# Side-chain swaps in a nanobody against an EthD domain-containing protein

## The sequences and the site

Target, an EthD domain-containing protein from Herpotrichiellaceae: MPYITMVAYPDTPTATFDEEYYVHKHLPMVFQQWEMYGLLDWKVIKFDKNPGDSRPYIAASYMTWNSAESFKTATATDSMVLMIEDLKNFSNIEPVFLNGSIIGSR

Starting binder, a 118-residue nanobody: QVQLVESGGGLVQAGGSLRLSCAASRSIYFPLRMGWYRQAPGKQRELVADIGLLGKTNYADSVKGRFTIARDNAKNTAYLQMNSLKPEDTAVYYCNAVLFDPDGEDLWGQGTQVTVSS

Predicted complex (target, then binder):
Amino acid sequence: MPYITMVAYPDTPTATFDEEYYVHKHLPMVFQQWEMYGLLDWKVIKFDKNPGDSRPYIAASYMTWNSAESFKTATATDSMVLMIEDLKNFSNIEPVFLNGSIIGSR
Amino acid sequence: QVQLVESGGGLVQAGGSLRLSCAASRSIYFPLRMGWYRQAPGKQRELVADIGLLGKTNYADSVKGRFTIARDNAKNTAYLQMNSLKPEDTAVYYCNAVLFDPDGEDLWGQGTQVTVSS
Repeated sequence: MPYITMVAYPDTPTATFDEEYYVHKHLPMVFQQWEMYGLLDWKVIKFDKNPGDSRPYIAASYMTWNSAESFKTATATDSMVLMIEDLKNFSNIEPVFLNGSIIGSR
Repeated sequence: QVQLVESGGGLVQAGGSLRLSCAASRSIYFPLRMGWYRQAPGKQRELVADIGLLGKTNYADSVKGRFTIARDNAKNTAYLQMNSLKPEDTAVYYCNAVLFDPDGEDLWGQGTQVTVSS
């Protein structure tokens, strides 16, 4: 069963987020490390402001895994340290992690 | 097997300092959050402090300004610096680690005694 992982970055007054680094450096490195564990693809969403100028999140990544077990295996590897250490290179934001299975499509 | 190993507890006079350490063994899982809880006799276990992947901290009101939590992600270790200790800080301190696995149980240490004498 495909499994979805999302990493969302809240929009706060002091938030910084380098989208060029995230898209061209961080996620390509993540994919290089975790493709072998069943990471199938990634997308980055840059959120528009809602009516009234609200935007709860600046951006999020959306990743598809071939299974939840694949995600658990990948996050238990030493490559997780590389990814965590890289977070500070593009943002000062503590991300929100949202993971789950697809329960419907089409 | 993932295990949490606590160290640094002991007996100290009021106004003194202690530094607790908690190391996760090299494990299959990397903790999303690490933290410390404490339990005094006859009381419920309470959160003391925790810290996320990027270093965002939360503290109980009773310890703010006196305790500092830190995390070394490369060593998978958390530290609790406890300054200006009071007799009310006397408790067993438990390390806690929250894993990425939504179905998994948190990890807990066996606890280390901190005793603050007046």

All structures and outcomes below were predicted by computation, and none came from an assay. Numbering runs sequentially along each chain and follows no antibody scheme.

The target site combined helical residues, including Phe71, Lys72, Thr75, Ala76, Met80, Ile84 and Leu87, with strand residue Phe97 and a loop spanning Ser91 to Glu94.

In the starting binder's CDR1, Ile28 lay against target Ala76, Phe30 against target Met80 and Ile84, and Leu32 against target Phe97. In CDR2, Leu53 met target Ile84 and Phe97, Leu54 met target Leu87, and both Leu54 and Lys56 touched target Glu94. From CDR3, Phe100 reached target Met80 and Phe97.

Each mutant carried swaps in the binder and was compared with the baseline, the best design up to that point.

## p.Tyr29His/p.Leu53Arg/p.Pro102Leu

In this mutant, predicted recognition of the target was far poorer than in the starting design, which remained the baseline. No reliable binding arrangement emerged. Tyr29 and Pro102 had only grazed the target, whereas Leu53 had rested on target Ile84 and Phe97. Placing charged arginine against those hydrophobic side chains was a plausible cause, although the swaps were not separated.

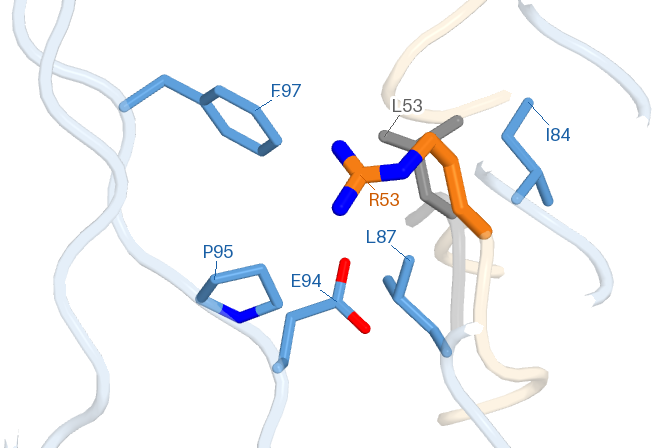
The p.Leu53Arg swap near target Ile84, Glu94 and Phe97, with the old side chain gray, the new one orange and target residues blue. Throughout, dashed lines are the polar contacts of just the one model drawn; the text goes by what most predictions agree on, which may be fewer bonds.

## p.Gly52Lys

The p.Gly52Lys mutant was predicted to bind more avidly than the baseline, and replaced it. Glycine, which has no side chain, had scarcely reached target Glu94 from CDR2, while lysine lay against it. The added contact may have steadied this loop. The opposite charges were compatible, but no salt bridge was seen.

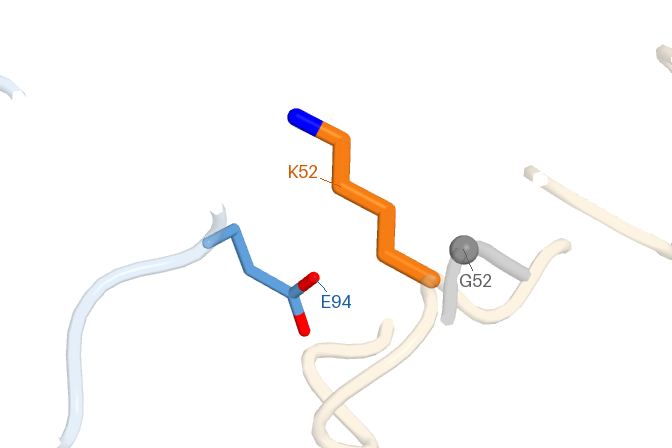
The p.Gly52Lys swap beside target Glu94.

## p.Glu105Asp

With p.Glu105Asp in place, the binder was expected to bind about as before, and the baseline stood. Neither acid made lasting contact with the target from this CDR3 position, so shortening the side chain apparently mattered little.

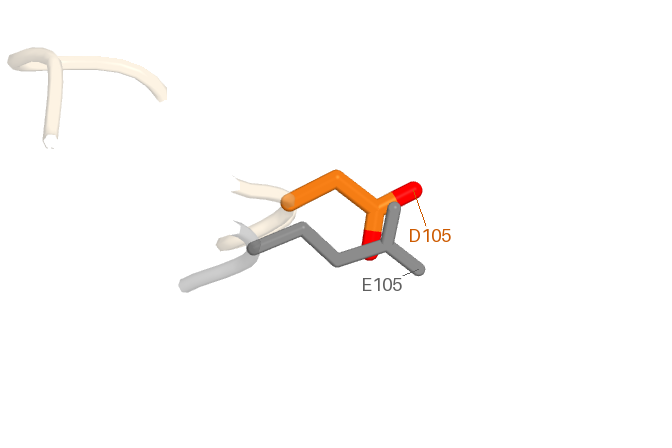
The p.Glu105Asp swap, with no target residue near enough to draw.

## p.Tyr29Asp/p.Leu54His/p.Phe100Ile

The predicted change in binding was a decrease, and these swaps were dropped. Asp29 kept little of tyrosine's contact with target Lys72. His54 hydrogen-bonded to the backbone of target Ile93 but stopped packing against target Glu94. Ile100 retained target Phe71 and Phe97 while losing Thr75 and Met80.

Binder Gly55 and Lys56 also lost their backbone hydrogen bonds to target Glu94. New contacts from binder Leu53 and Pro102 apparently did not compensate, and no single swap could be blamed.

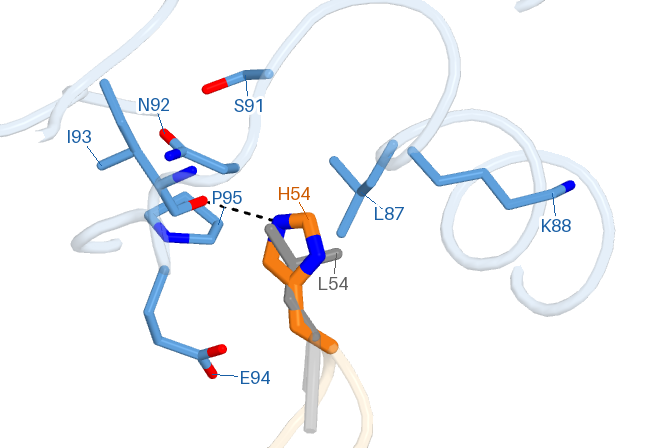
The p.Leu54His swap among target Leu87, Asn92, Ile93 and Glu94.

## p.Lys52His

Grafting p.Lys52His onto the baseline loosened its predicted grip, so lysine stayed. Both residues lay against target Glu94, leaving the difference unexplained by the contacts. A rigid ring might have fitted here less comfortably than a flexible chain.

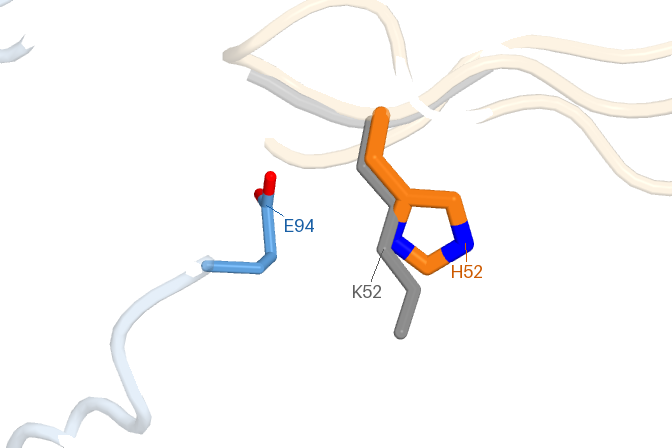
The p.Lys52His swap beside target Glu94.

## p.Phe30Met/p.Leu53Arg/p.Gly55Phe

These swaps greatly weakened predicted binding and were discarded. The mutant could not be placed on the target with confidence. Phe30 had covered target Met80, Val81 and Ile84, and the backbones of Leu53 and Gly55 had hydrogen-bonded to target Glu94. Arg53 again came under suspicion, but replacing flexible Gly55 with a bulky ring could also have distorted CDR2.

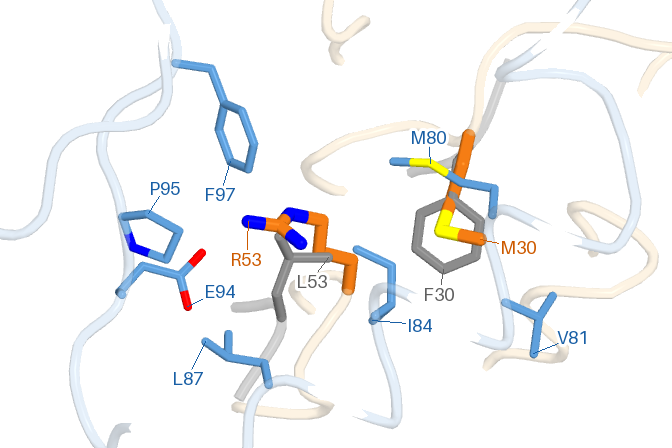
The p.Leu53Arg and p.Phe30Met swaps near target Met80, Val81, Ile84 and Phe97.

## p.Tyr29Asn

In the p.Tyr29Asn mutant, computed recognition roughly equaled that of the baseline, which was retained. Tyrosine had leaned on target Lys72, whereas the smaller amide hydrogen-bonded to target Thr75. One modest interaction seemed to have been traded for another.

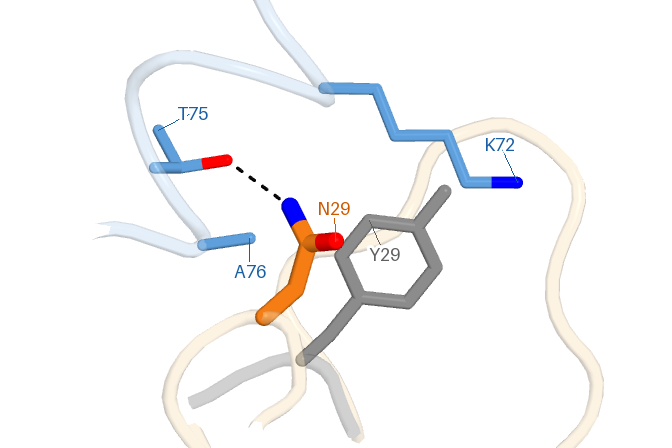
The p.Tyr29Asn swap near target Lys72, Thr75 and Ala76.

## p.Phe30Ile/p.Leu53Pro/p.Leu54Ile

This mutant was predicted to bind less avidly than the baseline and was set aside. Ile30 preserved phenylalanine's partners, and Ile54 added target Lys88 to those of leucine. Pro53 kept target Ile84 but lost Phe97 and the backbone hydrogen bond to Glu94, while binder Tyr29 left target Lys72. Proline has no backbone amide hydrogen to donate, which offered one possible explanation.

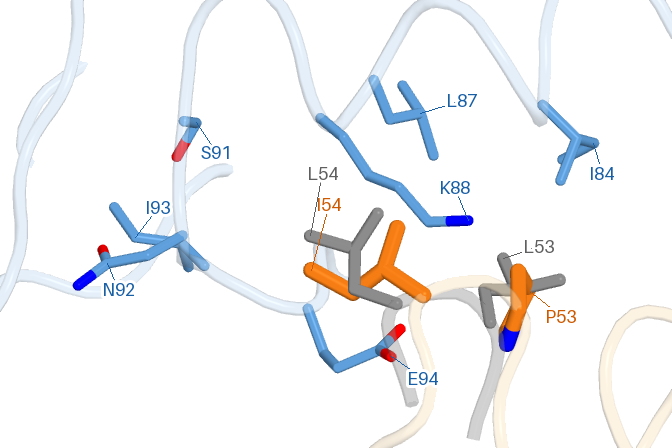
The p.Leu54Ile and p.Leu53Pro swaps near target Ile84, Leu87, Lys88 and Glu94.

## p.Tyr29Lys

With lysine at position 29, the binder was expected to hold the target much as before, so the baseline did not change. The side chain left target Lys72, ran along target Ala76, Thr77 and Met80, and formed a salt bridge with target Asp78. Binder Pro102 also settled against target Tyr3. These extra contacts brought no clear benefit, perhaps because solvent competes well for exposed charges.

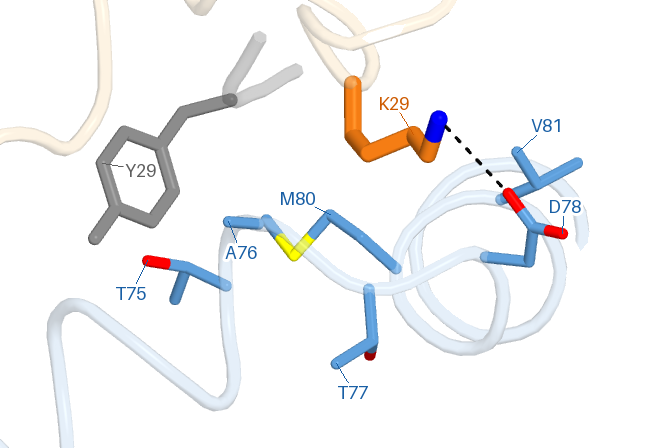
The p.Tyr29Lys swap near target Ala76, Asp78 and Met80, with the old binder laid onto the new pose.

## p.Tyr29His/p.Phe30Ile/p.Phe100Leu

The prediction showed essentially no change in binding, and the swaps were not kept. His29 met target Thr75 and Ala76 in place of Lys72. Ile30 still covered target Met80, Val81 and Ile84, and Leu100 held target Phe71, Met80 and Phe97, losing only Thr75. Aliphatic side chains therefore seemed able to replace both aromatic rings.

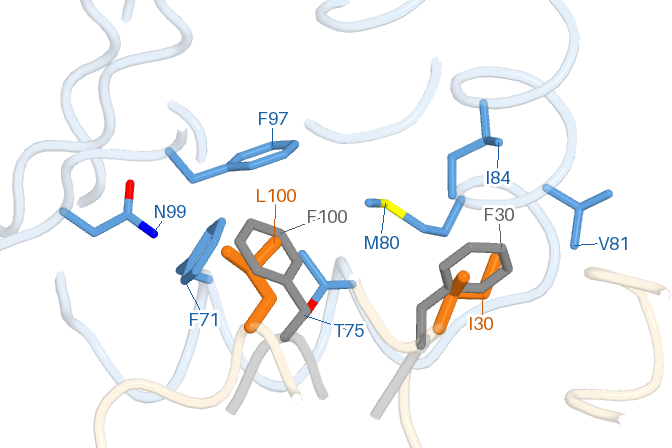
The p.Phe100Leu and p.Phe30Ile swaps near target Phe71, Met80, Ile84 and Phe97.

## p.Lys52Leu

Grafting p.Lys52Leu onto the baseline left its modelled grip about the same, and lysine was retained. Leucine likewise lay against target Glu94, and binder framework residue Asn73 gained contact with target Ile84. Since leucine matched lysine where glycine and histidine had fallen short, position 52 appeared to reward an aliphatic stretch more than a charge.

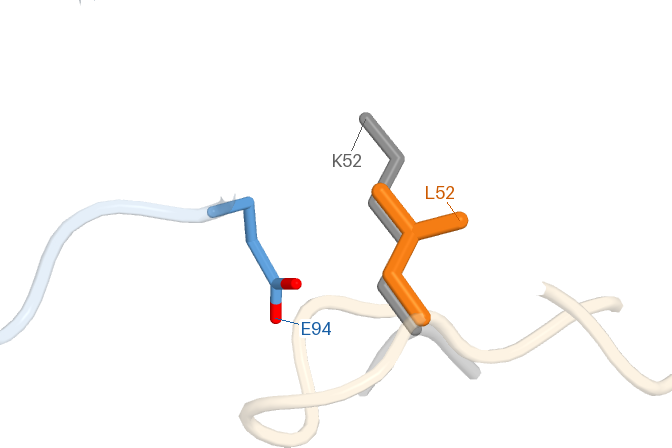
The p.Lys52Leu swap beside target Glu94.

## p.Tyr29Pro

This swap left predicted binding much as it was, and the baseline stood. Proline gave up the contact with target Lys72 and only brushed target Thr75 and Ala76. Together with the asparagine and lysine mutants, this suggested that position 29 was permissive.

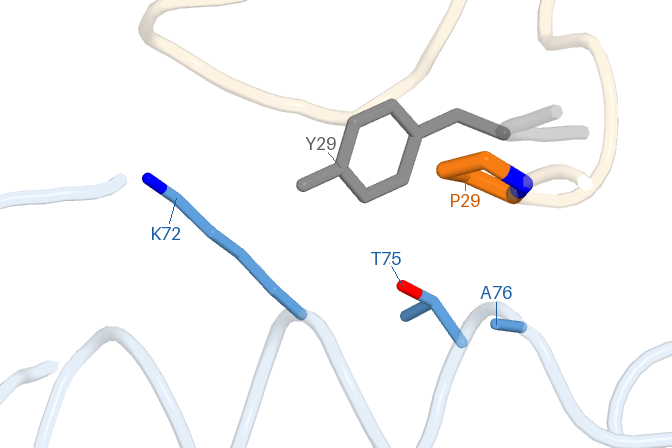
The p.Tyr29Pro swap near target Lys72, Thr75 and Ala76.

## p.Tyr29Arg/p.Leu53Tyr/p.Leu54Ile

Predicted recognition was on a par with the baseline, which again stayed. Arg29 hydrogen-bonded to target Thr75 and the backbone of target Lys72. Tyr53 preserved packing on target Ile84 and Phe97, but Ile54 touched only target Glu94.

Binder residues 53 to 56 lost their backbone hydrogen bonds to that glutamate, and binder Leu32 left target Phe97. A new salt bridge from binder Lys52 to target Glu94, along with the Arg29 bonds, may have offset these losses.

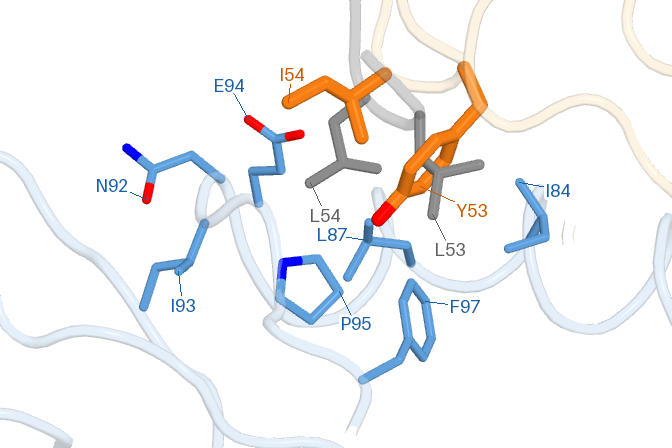
The p.Leu53Tyr and p.Leu54Ile swaps near target Ile84, Leu87, Glu94 and Phe97.

## p.Arg26Leu/p.Phe30Asp/p.Lys52Arg

This mutant was predicted to bind far less avidly than the baseline and was discarded. It yielded no trustworthy complex. Arg26 had made no stable contact, and p.Lys52Arg conserved the charge beside target Glu94. Asp30 was thus the likeliest culprit, though not an isolated one, because it put a carboxylate where phenylalanine had covered target Met80, Val81 and Ile84.

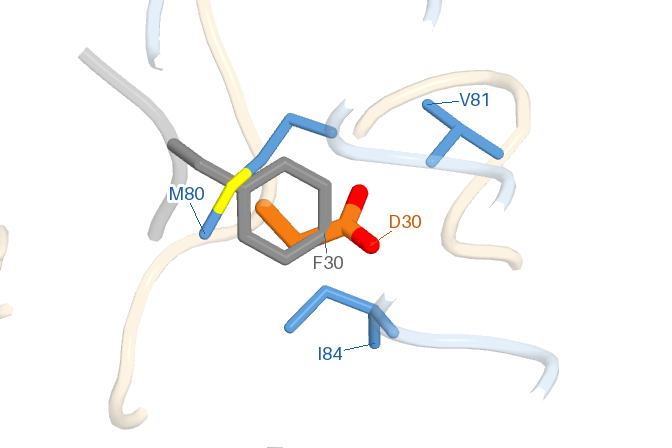
The p.Phe30Asp swap near target Met80, Val81 and Ile84, with the mutant laid onto the earlier design's pose.

## p.Tyr29Asn/p.Leu53Val/p.Phe100Leu

With these swaps in place, the binder was expected to bind more tightly, and it became the baseline. Asn29 hydrogen-bonded to target Thr75 and the backbone of target Lys72. Val53 lost target Phe97 but kept Ile84 and the backbone bond to Glu94. Leu100 retained all of phenylalanine's partners, and binder Asp101 came against target Lys72.

Asn29 had been neutral alone, Leu100 had appeared in a neutral combination, and Val53 was never tested by itself. The smaller side chains may have let the loops seat better together, but none could be credited individually.

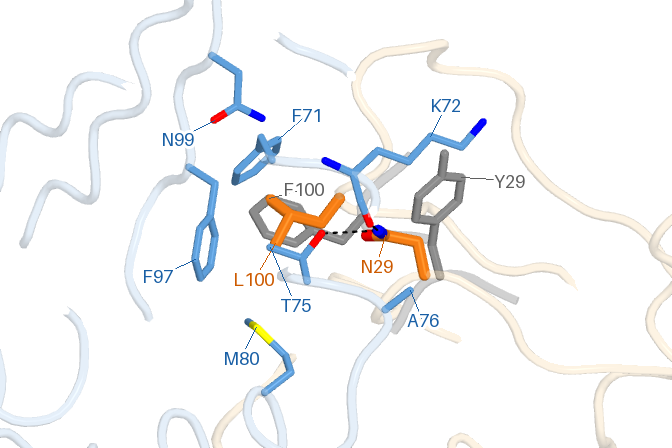
The p.Phe100Leu and p.Tyr29Asn swaps near target Phe71, Lys72, Thr75, Met80 and Phe97.

## p.Asp101Ser

The predicted change in binding was an increase, and the swap was carried forward. In CDR3, Asp101 had formed a salt bridge with target Lys72, whereas serine merely grazed target Phe71 and Asn99. Meanwhile, the backbones of binder Phe30 and Leu100 gained hydrogen bonds to target Thr75, and binder Asn29 reached target Ala76. The small, neutral residue may have let both loops settle against the helix, outweighing the lost ion pair.

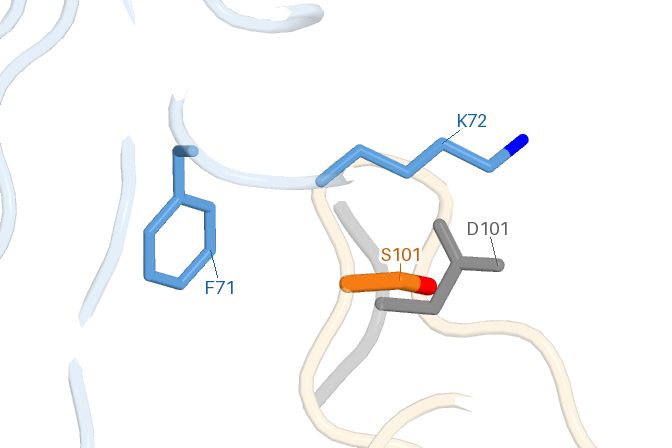
The p.Asp101Ser swap near target Phe71 and Lys72.

## The resulting design

The best design overall carried p.Tyr29Asn/p.Gly52Lys/p.Leu53Val/p.Phe100Leu/p.Asp101Ser. It was predicted to bind far better than the starting nanobody, with a confidently modelled interface in which binder Asp103 formed a salt bridge with target Lys72.

Its sequence: QVQLVESGGGLVQAGGSLRLSCAASRSINFPLRMGWYRQAPGKQRELVADIKVLGKTNYADSVKGRFTIARDNAKNTAYLQMNSLKPEDTAVYYCNAVLLSPDGEDLWGQGTQVTVSS

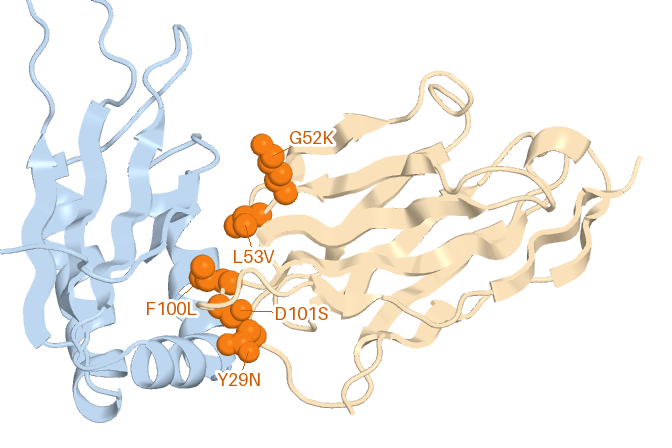
The whole final complex, with the target pale blue, the binder pale orange and side chains that differ from the start as orange spheres.

## What this target wants from a binder

The predictions favored hydrophobic side chains over target Phe71, Met80, Ile84, Leu87 and Phe97. In the binder, this meant phenylalanine or isoleucine at 30, valine or leucine at 53, and leucine at 54 and 100, with Leu32 alongside. Aromatic rings were not required at 30 or 100.

Around target Glu94, they favored lysine or leucine at binder position 52 over glycine or histidine. The best design also kept the backbone of its residues 53 to 56 hydrogen-bonded to that glutamate. Near target Thr75, small neutral Ser101 was preferred to aspartate. Binder position 29 tolerated varied chemistry, with asparagine supplying hydrogen bonds, and shortening the acid at 105 made little difference.

The main thing to avoid appeared to be charge against the hydrophobic patch, as with binder Asp30 or Arg53. Binder Pro53, His54, Phe55 and Ile100 also warranted caution, although all of these residues were seen only alongside other swaps. An added salt bridge was not by itself a dependable route to better predicted binding.